A nanobody against an Acidobacteriota acyltransferase

The target is 1-acyl-sn-glycerol-3-phosphate acyltransferase from Acidobacteriota: MVNLLAPPASISSTFARSGLSQAKEYQPVPPAFHQPRGWAWRALGRRYLELAGWRIEGAFPADPKYVLIVAPHTSNWDFVVGVAVAFAVELRASWLGKHSLFRAPFGSFLRWLGGIPVDRSASHGVVGACVHAFESAPALMLALAPEGTRKGASQWKSGFYRIAVAARVPILPVGFDYREHVIRLMPLFHPSGDLDRDLPLIQALYEHVHGLRERPAAS

The starting binder is a nanobody (VHH): QVQLVESGGGLVQPGGSLRLSCAASGFTISDYWMTWVRQAPGKGPEWIADILGTGIILRDDSTKGRFTISRDNAKNTLYLQMTSLKPEDTALYYCTALQTGGGSGGPVLDYRGPGTQVTVSS

The site is mostly helical. One side runs from target Ser123 and His124 past Val127, Gly128, Val131 and His132 to Glu135. The other holds target Tyr161, Arg162, Val165 and Ala166, with Gly193 and Asp196 nearby. The binder's CDR3 meets the first side, CDR2 meets the second, and Trp33 of CDR1 reaches both. Numbering is sequential along each chain and follows no antibody scheme.

All structures and outcomes here are computed predictions, with no measured affinities behind them. Each round applies substitutions to the running best, which is initially the starting design.

Round 1 is R59K + G101A. Binder Arg59, in CDR2, forms a salt bridge with target Asp196, and the backbone of Gly101, in CDR3, hydrogen-bonds to target Glu135. The variant scores about level with the running best and is not kept. Lys59 loses the salt bridge and only grazes target Leu195, while Ala101 keeps the backbone bond and also rests against Glu135. Binder Leu52 loses contact with target Val165. Either the Arg59 salt bridge is dispensable or the gains and losses offset each other.

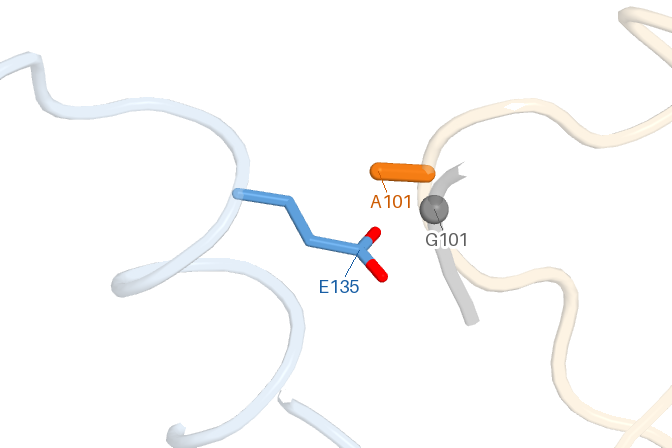
G101A beside target Glu135, with the old side chain in gray, the new one in orange and target residues in blue. Only one of the repeated predictions is pictured each time, with dashes for its possible hydrogen bonds; a bond that most other predictions lack is treated as absent in the text.

Round 2, G101P + D110N, changes the same Glu135-bonded glycine along with CDR3 Asp110, which hydrogen-bonds to target Ser123 and His124. It scores below the running best. No reliable bound pose emerges, so the new contacts are unknown. Proline has no backbone NH to donate and restricts the loop, while asparagine removes a negative charge. Either could account for the drop.

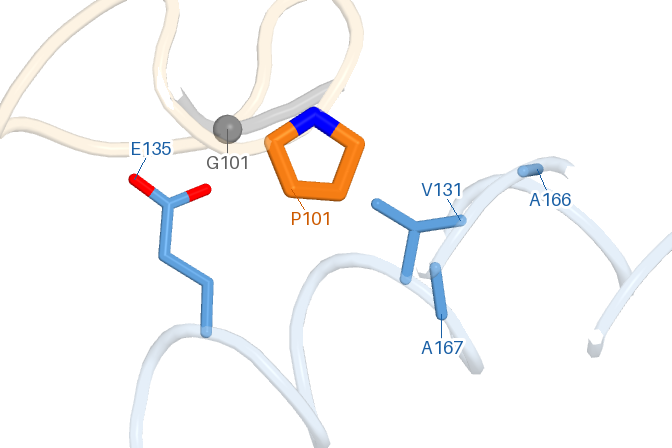
G101P with target Val131, Glu135, Ala166 and Ala167.

In round 3, D50Y + Y111E replaces CDR2 Asp50, the salt-bridge partner of target Arg162, and CDR3 Tyr111, which has no consistent target contact. The result scores far below the running best, and the binder cannot be placed with confidence. A bulky, neutral tyrosine plausibly leaves Arg162 without its countercharge, although losing the ring at binder position 111 could also unsettle CDR3.

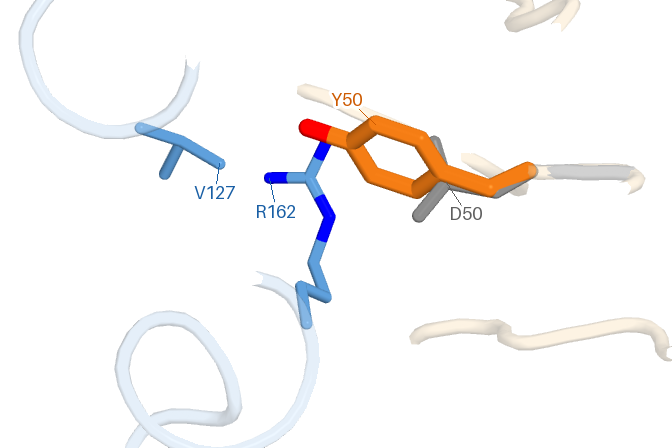
D50Y laid onto the earlier design's pose, with target Val127 and Arg162.

Round 4 tries I56T + D110E. Ile56 of CDR2 lies against target Val165 and Gly193, and binder Asp110 bonds to target Ser123 and His124. This pair scores below the running best, with an uncertain pose. Threonine offers less nonpolar surface to the valine. Glutamate keeps the charge but carries it one carbon farther out, which may spoil the hydrogen-bond geometry.

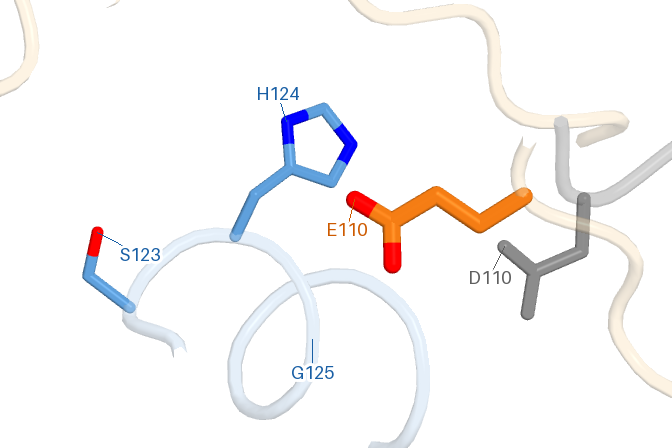
D110E with target Ser123, His124 and Gly125.

Round 5 makes two CDR2 substitutions, I57S + R59F. Ile57 only brushes target Gly193, while Arg59 pairs with target Asp196. The variant scores far below the running best and has no dependable pose. Since Lys59 loses the same salt bridge with no net penalty, that loss alone is an unlikely explanation. An aromatic ring may be unwelcome beside the acid, or Ile57 may help hold CDR2 in shape.

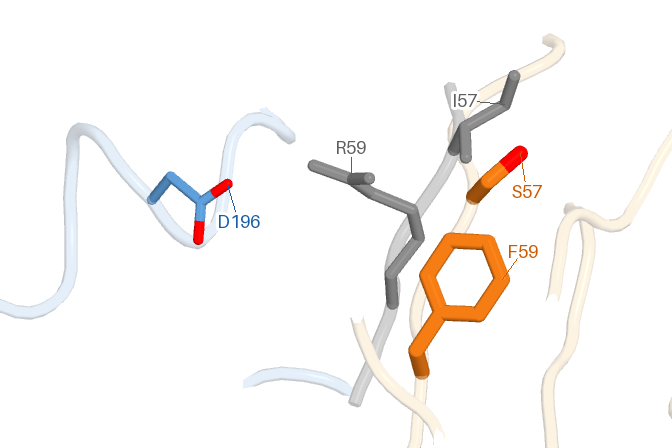
I57S + R59F with target Asp196.

Round 6 is T96F + Y111Q, both in CDR3. Thr96 hydrogen-bonds to target His124, and Tyr111 makes no lasting contact with the target. The design scores far below the running best, and its placement is unresolved. Phenylalanine cannot make the threonine's bond and may crowd His124. This round also shares the loss of Tyr111 with round 3, so a structural role for that tyrosine remains possible.

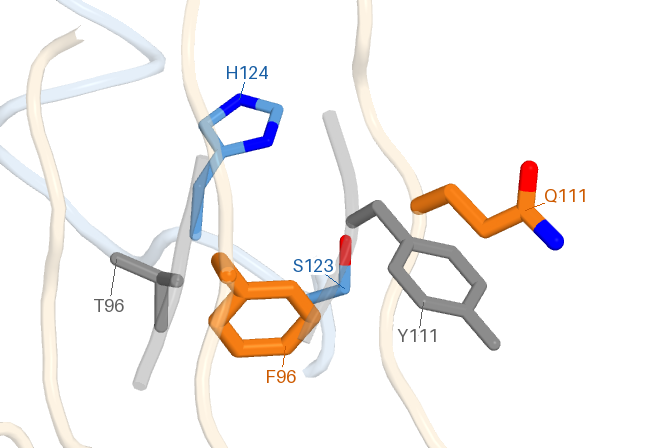
T96F + Y111Q with target Ser123 and His124.

In round 7, L52R + D110Q alters CDR2 Leu52, which sits on target Val165 and Ala166, and Asp110, the partner of target Ser123 and His124. It scores far below the running best, with no trustworthy model of the complex. Arginine would bring a charge onto a nonpolar patch while glutamine removes one from a polar site, and both changes may contribute.

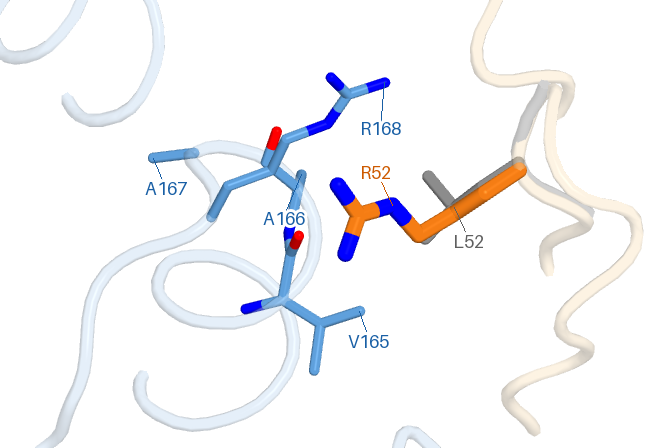
L52R laid onto the earlier design's pose, with target Val165, Ala166, Ala167 and Arg168.

Round 8 tests L98Y + G101D in CDR3, where Leu98 touches target His124 and the Gly101 backbone bonds to target Glu135. The variant scores roughly even with the running best, so the starting design stays. Tyr98 keeps the His124 contact, reaches target Gly128 and hydrogen-bonds to its backbone, and binder Thr100 gains contact with target His132. Asp101 loses the backbone bond and puts a negative charge near Glu135, which may cancel those gains.

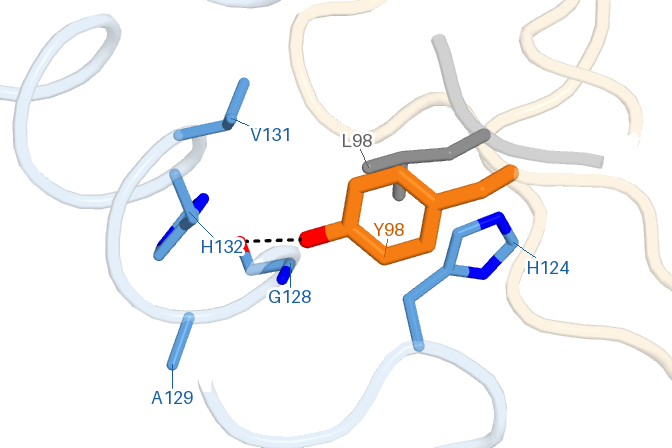
L98Y with target His124, Gly128, Ala129, Val131 and His132.

Round 9 is T100K + D110G. CDR3 Thr100 lightly touches target Glu135 and Ala166, and Asp110 bonds to target Ser123 and His124. The pair scores far below the running best and yields no convincing pose. Lysine could in principle pair with Glu135, but nothing shows that it does. Removing the Asp110 side chain and loosening the backbone there is a plausible cause, though it cannot be separated from the lysine's effect.

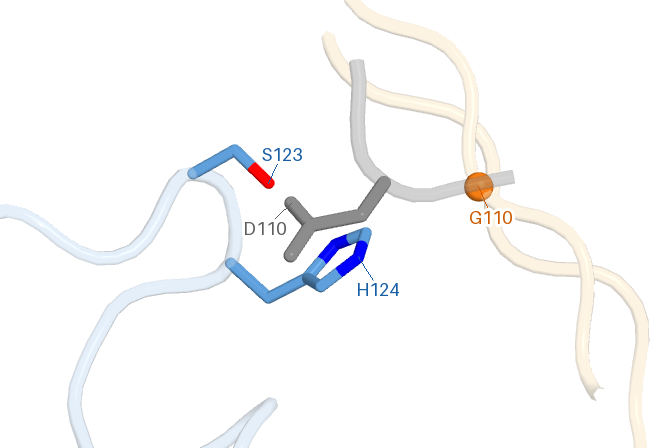
D110G with target Ser123 and His124.

Round 10, Q99Y + V108L, changes CDR3 Gln99, which grazes target Glu135, and Val108, which has no persistent target contact. It scores above the running best and takes its place. Leu108 and Thr100 of the binder now both lie against target His132, while Tyr99 finds no steady partner and Asp110 loses its bond to target Ser123. The longer leucine probably reaches a surface that valine cannot, although Tyr99 may help by shaping the loop.

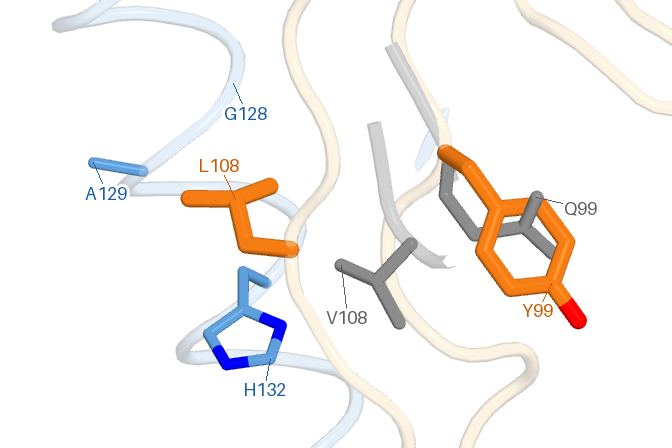
Q99Y + V108L with target Gly128, Ala129 and His132, the old binder laid onto the new pose.

Round 11 applies L58H + L108I to that design. CDR2 Leu58 nestles among target Tyr161, Arg162 and Val165, and Leu108 touches target His132. This variant scores far below the running best and is dropped. The pose shifts: His58 keeps Tyr161 but trades its other partners for target Leu195 and a hydrogen bond to the Gly193 backbone, while Ile108 touches target Val131, His132 and Glu135. Binder Trp33 leaves target Val127 and Val131 for Val165, and Leu52 loses target Ala166. A polar histidine in the leucine's seat may pull the binder out of register, or the branching of isoleucine may alter CDR3. The new contacts evidently do not compensate.

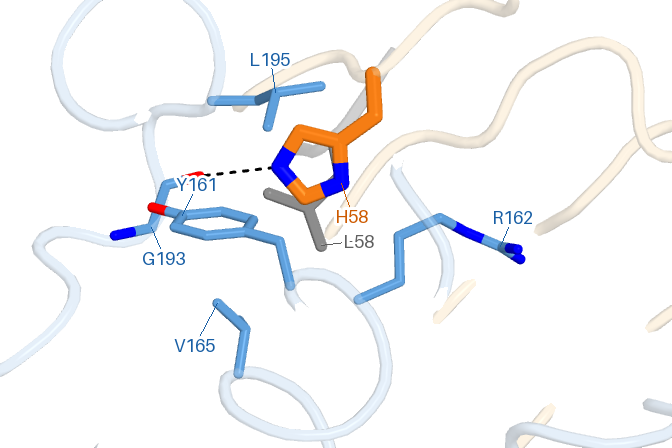
L58H with target Tyr161, Arg162, Val165, Gly193 and Leu195.

Round 12 tries T100I + G102R in CDR3. In the running best, Thr100 touches target Val131 and His132, makes a backbone hydrogen bond to His132 and also bonds to Glu135, which binder Gly102 just brushes. The design scores above the running best, and both substitutions are carried forward. Ile100 lies along Val131, His132 and Glu135. Binder Gly103 gains a backbone-to-backbone bond with Glu135, and Asp110 again bonds to target Ser123 and rests against it. Arg102 sits near target Arg168, a like-charge pairing that does not explain a gain. Nonpolar packing and a better-seated loop seem the likelier reasons, though neither substitution is tested alone.

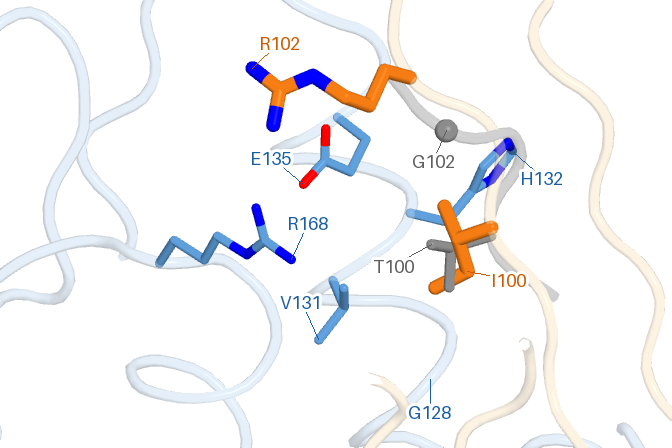
T100I + G102R with target Gly128, Val131, His132, Glu135 and Arg168.

Round 13 is T35P + D110S. CDR1 Thr35 is in marginal contact with target Arg162, while Asp110 lies against target Ser123 and His124, bonding to the serine and to the histidine's backbone. The variant scores far below the running best, and no pose is well supported. Proline may distort the strand that carries it, and serine is shorter than aspartate and uncharged. Every variant lacking Asp110 has scored lower, which suggests that it matters, though each carries a second substitution.

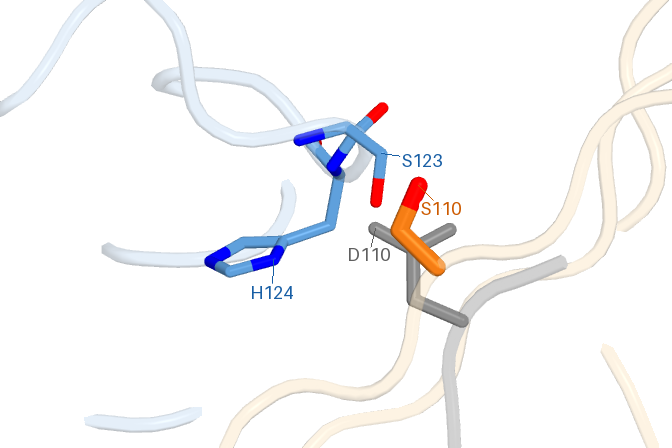
D110S laid onto the earlier design's pose, with target Ser123 and His124.

Round 14 combines I57T + L98Y. Binder Ile57 skims target Gly193, and Leu98 rests on target His124. The combination scores far below the running best. Thr57 still skims Gly193, Tyr98 makes the same contacts as in round 8, and binder Trp33 gains target Gly128. However, framework Lys64 loses its salt bridge to target Asp196, Ile100 leaves target His132, and Gly103 loses its bond to target Glu135. Because Tyr98 is tolerated in round 8, it may fit poorly only in the altered CDR3. Alternatively, a polar residue at position 57 may be the problem, which would also fit round 5.

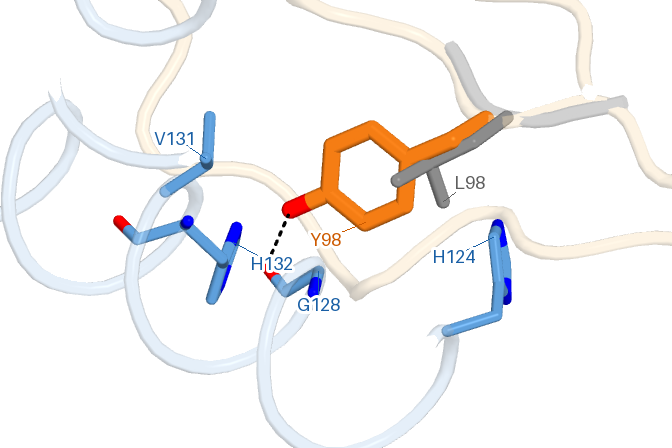
L98Y with target His124, Gly128, Val131 and His132.

Round 15 is W33M + G53P. CDR1 Trp33 spans target Val127, Val131 and Ala166, and CDR2 Gly53 has no regular target contact. The variant scores above the running best and replaces it. Met33 keeps only Ala166, while binder Leu98 gains target Gly128 and Val131. Binder Ile100 moves from target Val131 and His132 to Ala166, which Leu52 no longer touches. The slimmer methionine may let CDR3 settle into space the tryptophan occupied. Pro53 has no regular contact either, but could contribute by stiffening CDR2.

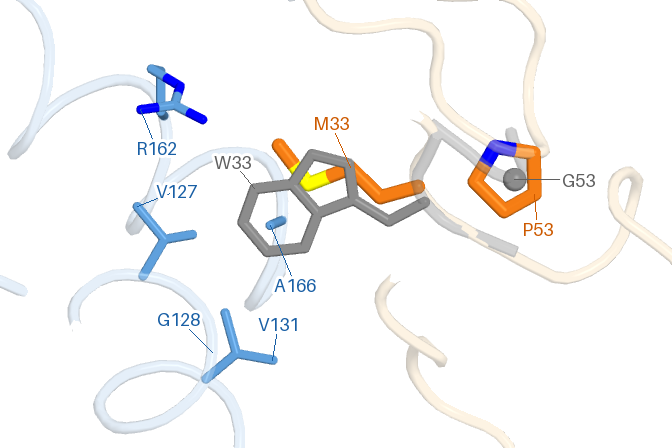
W33M + G53P with target Val127, Gly128, Val131, Arg162 and Ala166.

The best design overall carries W33M + G53P + Q99Y + T100I + G102R + V108L, from rounds 10, 12 and 15. It scores far above the starting design, and its interface is predicted with confidence.

Its sequence is: QVQLVESGGGLVQPGGSLRLSCAASGFTISDYMMTWVRQAPGKGPEWIADILPTGIILRDDSTKGRFTISRDNAKNTLYLQMTSLKPEDTALYYCTALYIGRGSGGPLLDYRGPGTQVTVSS

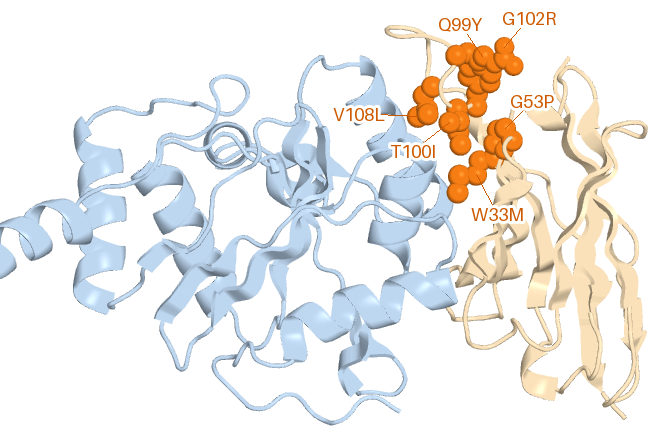
The whole final complex, with the target in pale blue, the binder in pale orange and side chains that differ from the start as orange spheres.

Against this target, the predictions favor a binder that covers the nonpolar helix surfaces with medium-sized hydrophobic side chains. Binder Leu52, Ile56 and Leu58 gather around target Val165, and framework Trp47 lies against target Ser158 and Arg162. Met33 and Ile100 meet target Ala166, while Leu98 and Leu108 between them cover target Val127, Gly128, Val131 and His132. Each gain comes from a pair of substitutions, so Pro53, Tyr99 and Arg102 are best kept with their partners.

Around that surface, the favored designs keep an acid at binder position 50 for target Arg162, and a small Thr96 by target His124. Basic residues at 59 and 64 face target Asp196, and the Gly101 backbone bonds to target Glu135. Aspartate also appears preferred at 110, although its earlier bonds to target Ser123 and His124 are not among the final design's contacts.

The predictions disfavor variants with polar or charged replacements at binder positions 52, 56, 57 and 58, aromatic rings at 50, 59 or 96, proline at 35 or 101, or the loss of Tyr111. These cautions also rest on paired substitutions, and the cases of Ile57 and Tyr111 suggest that a residue with little target contact is not necessarily free to change.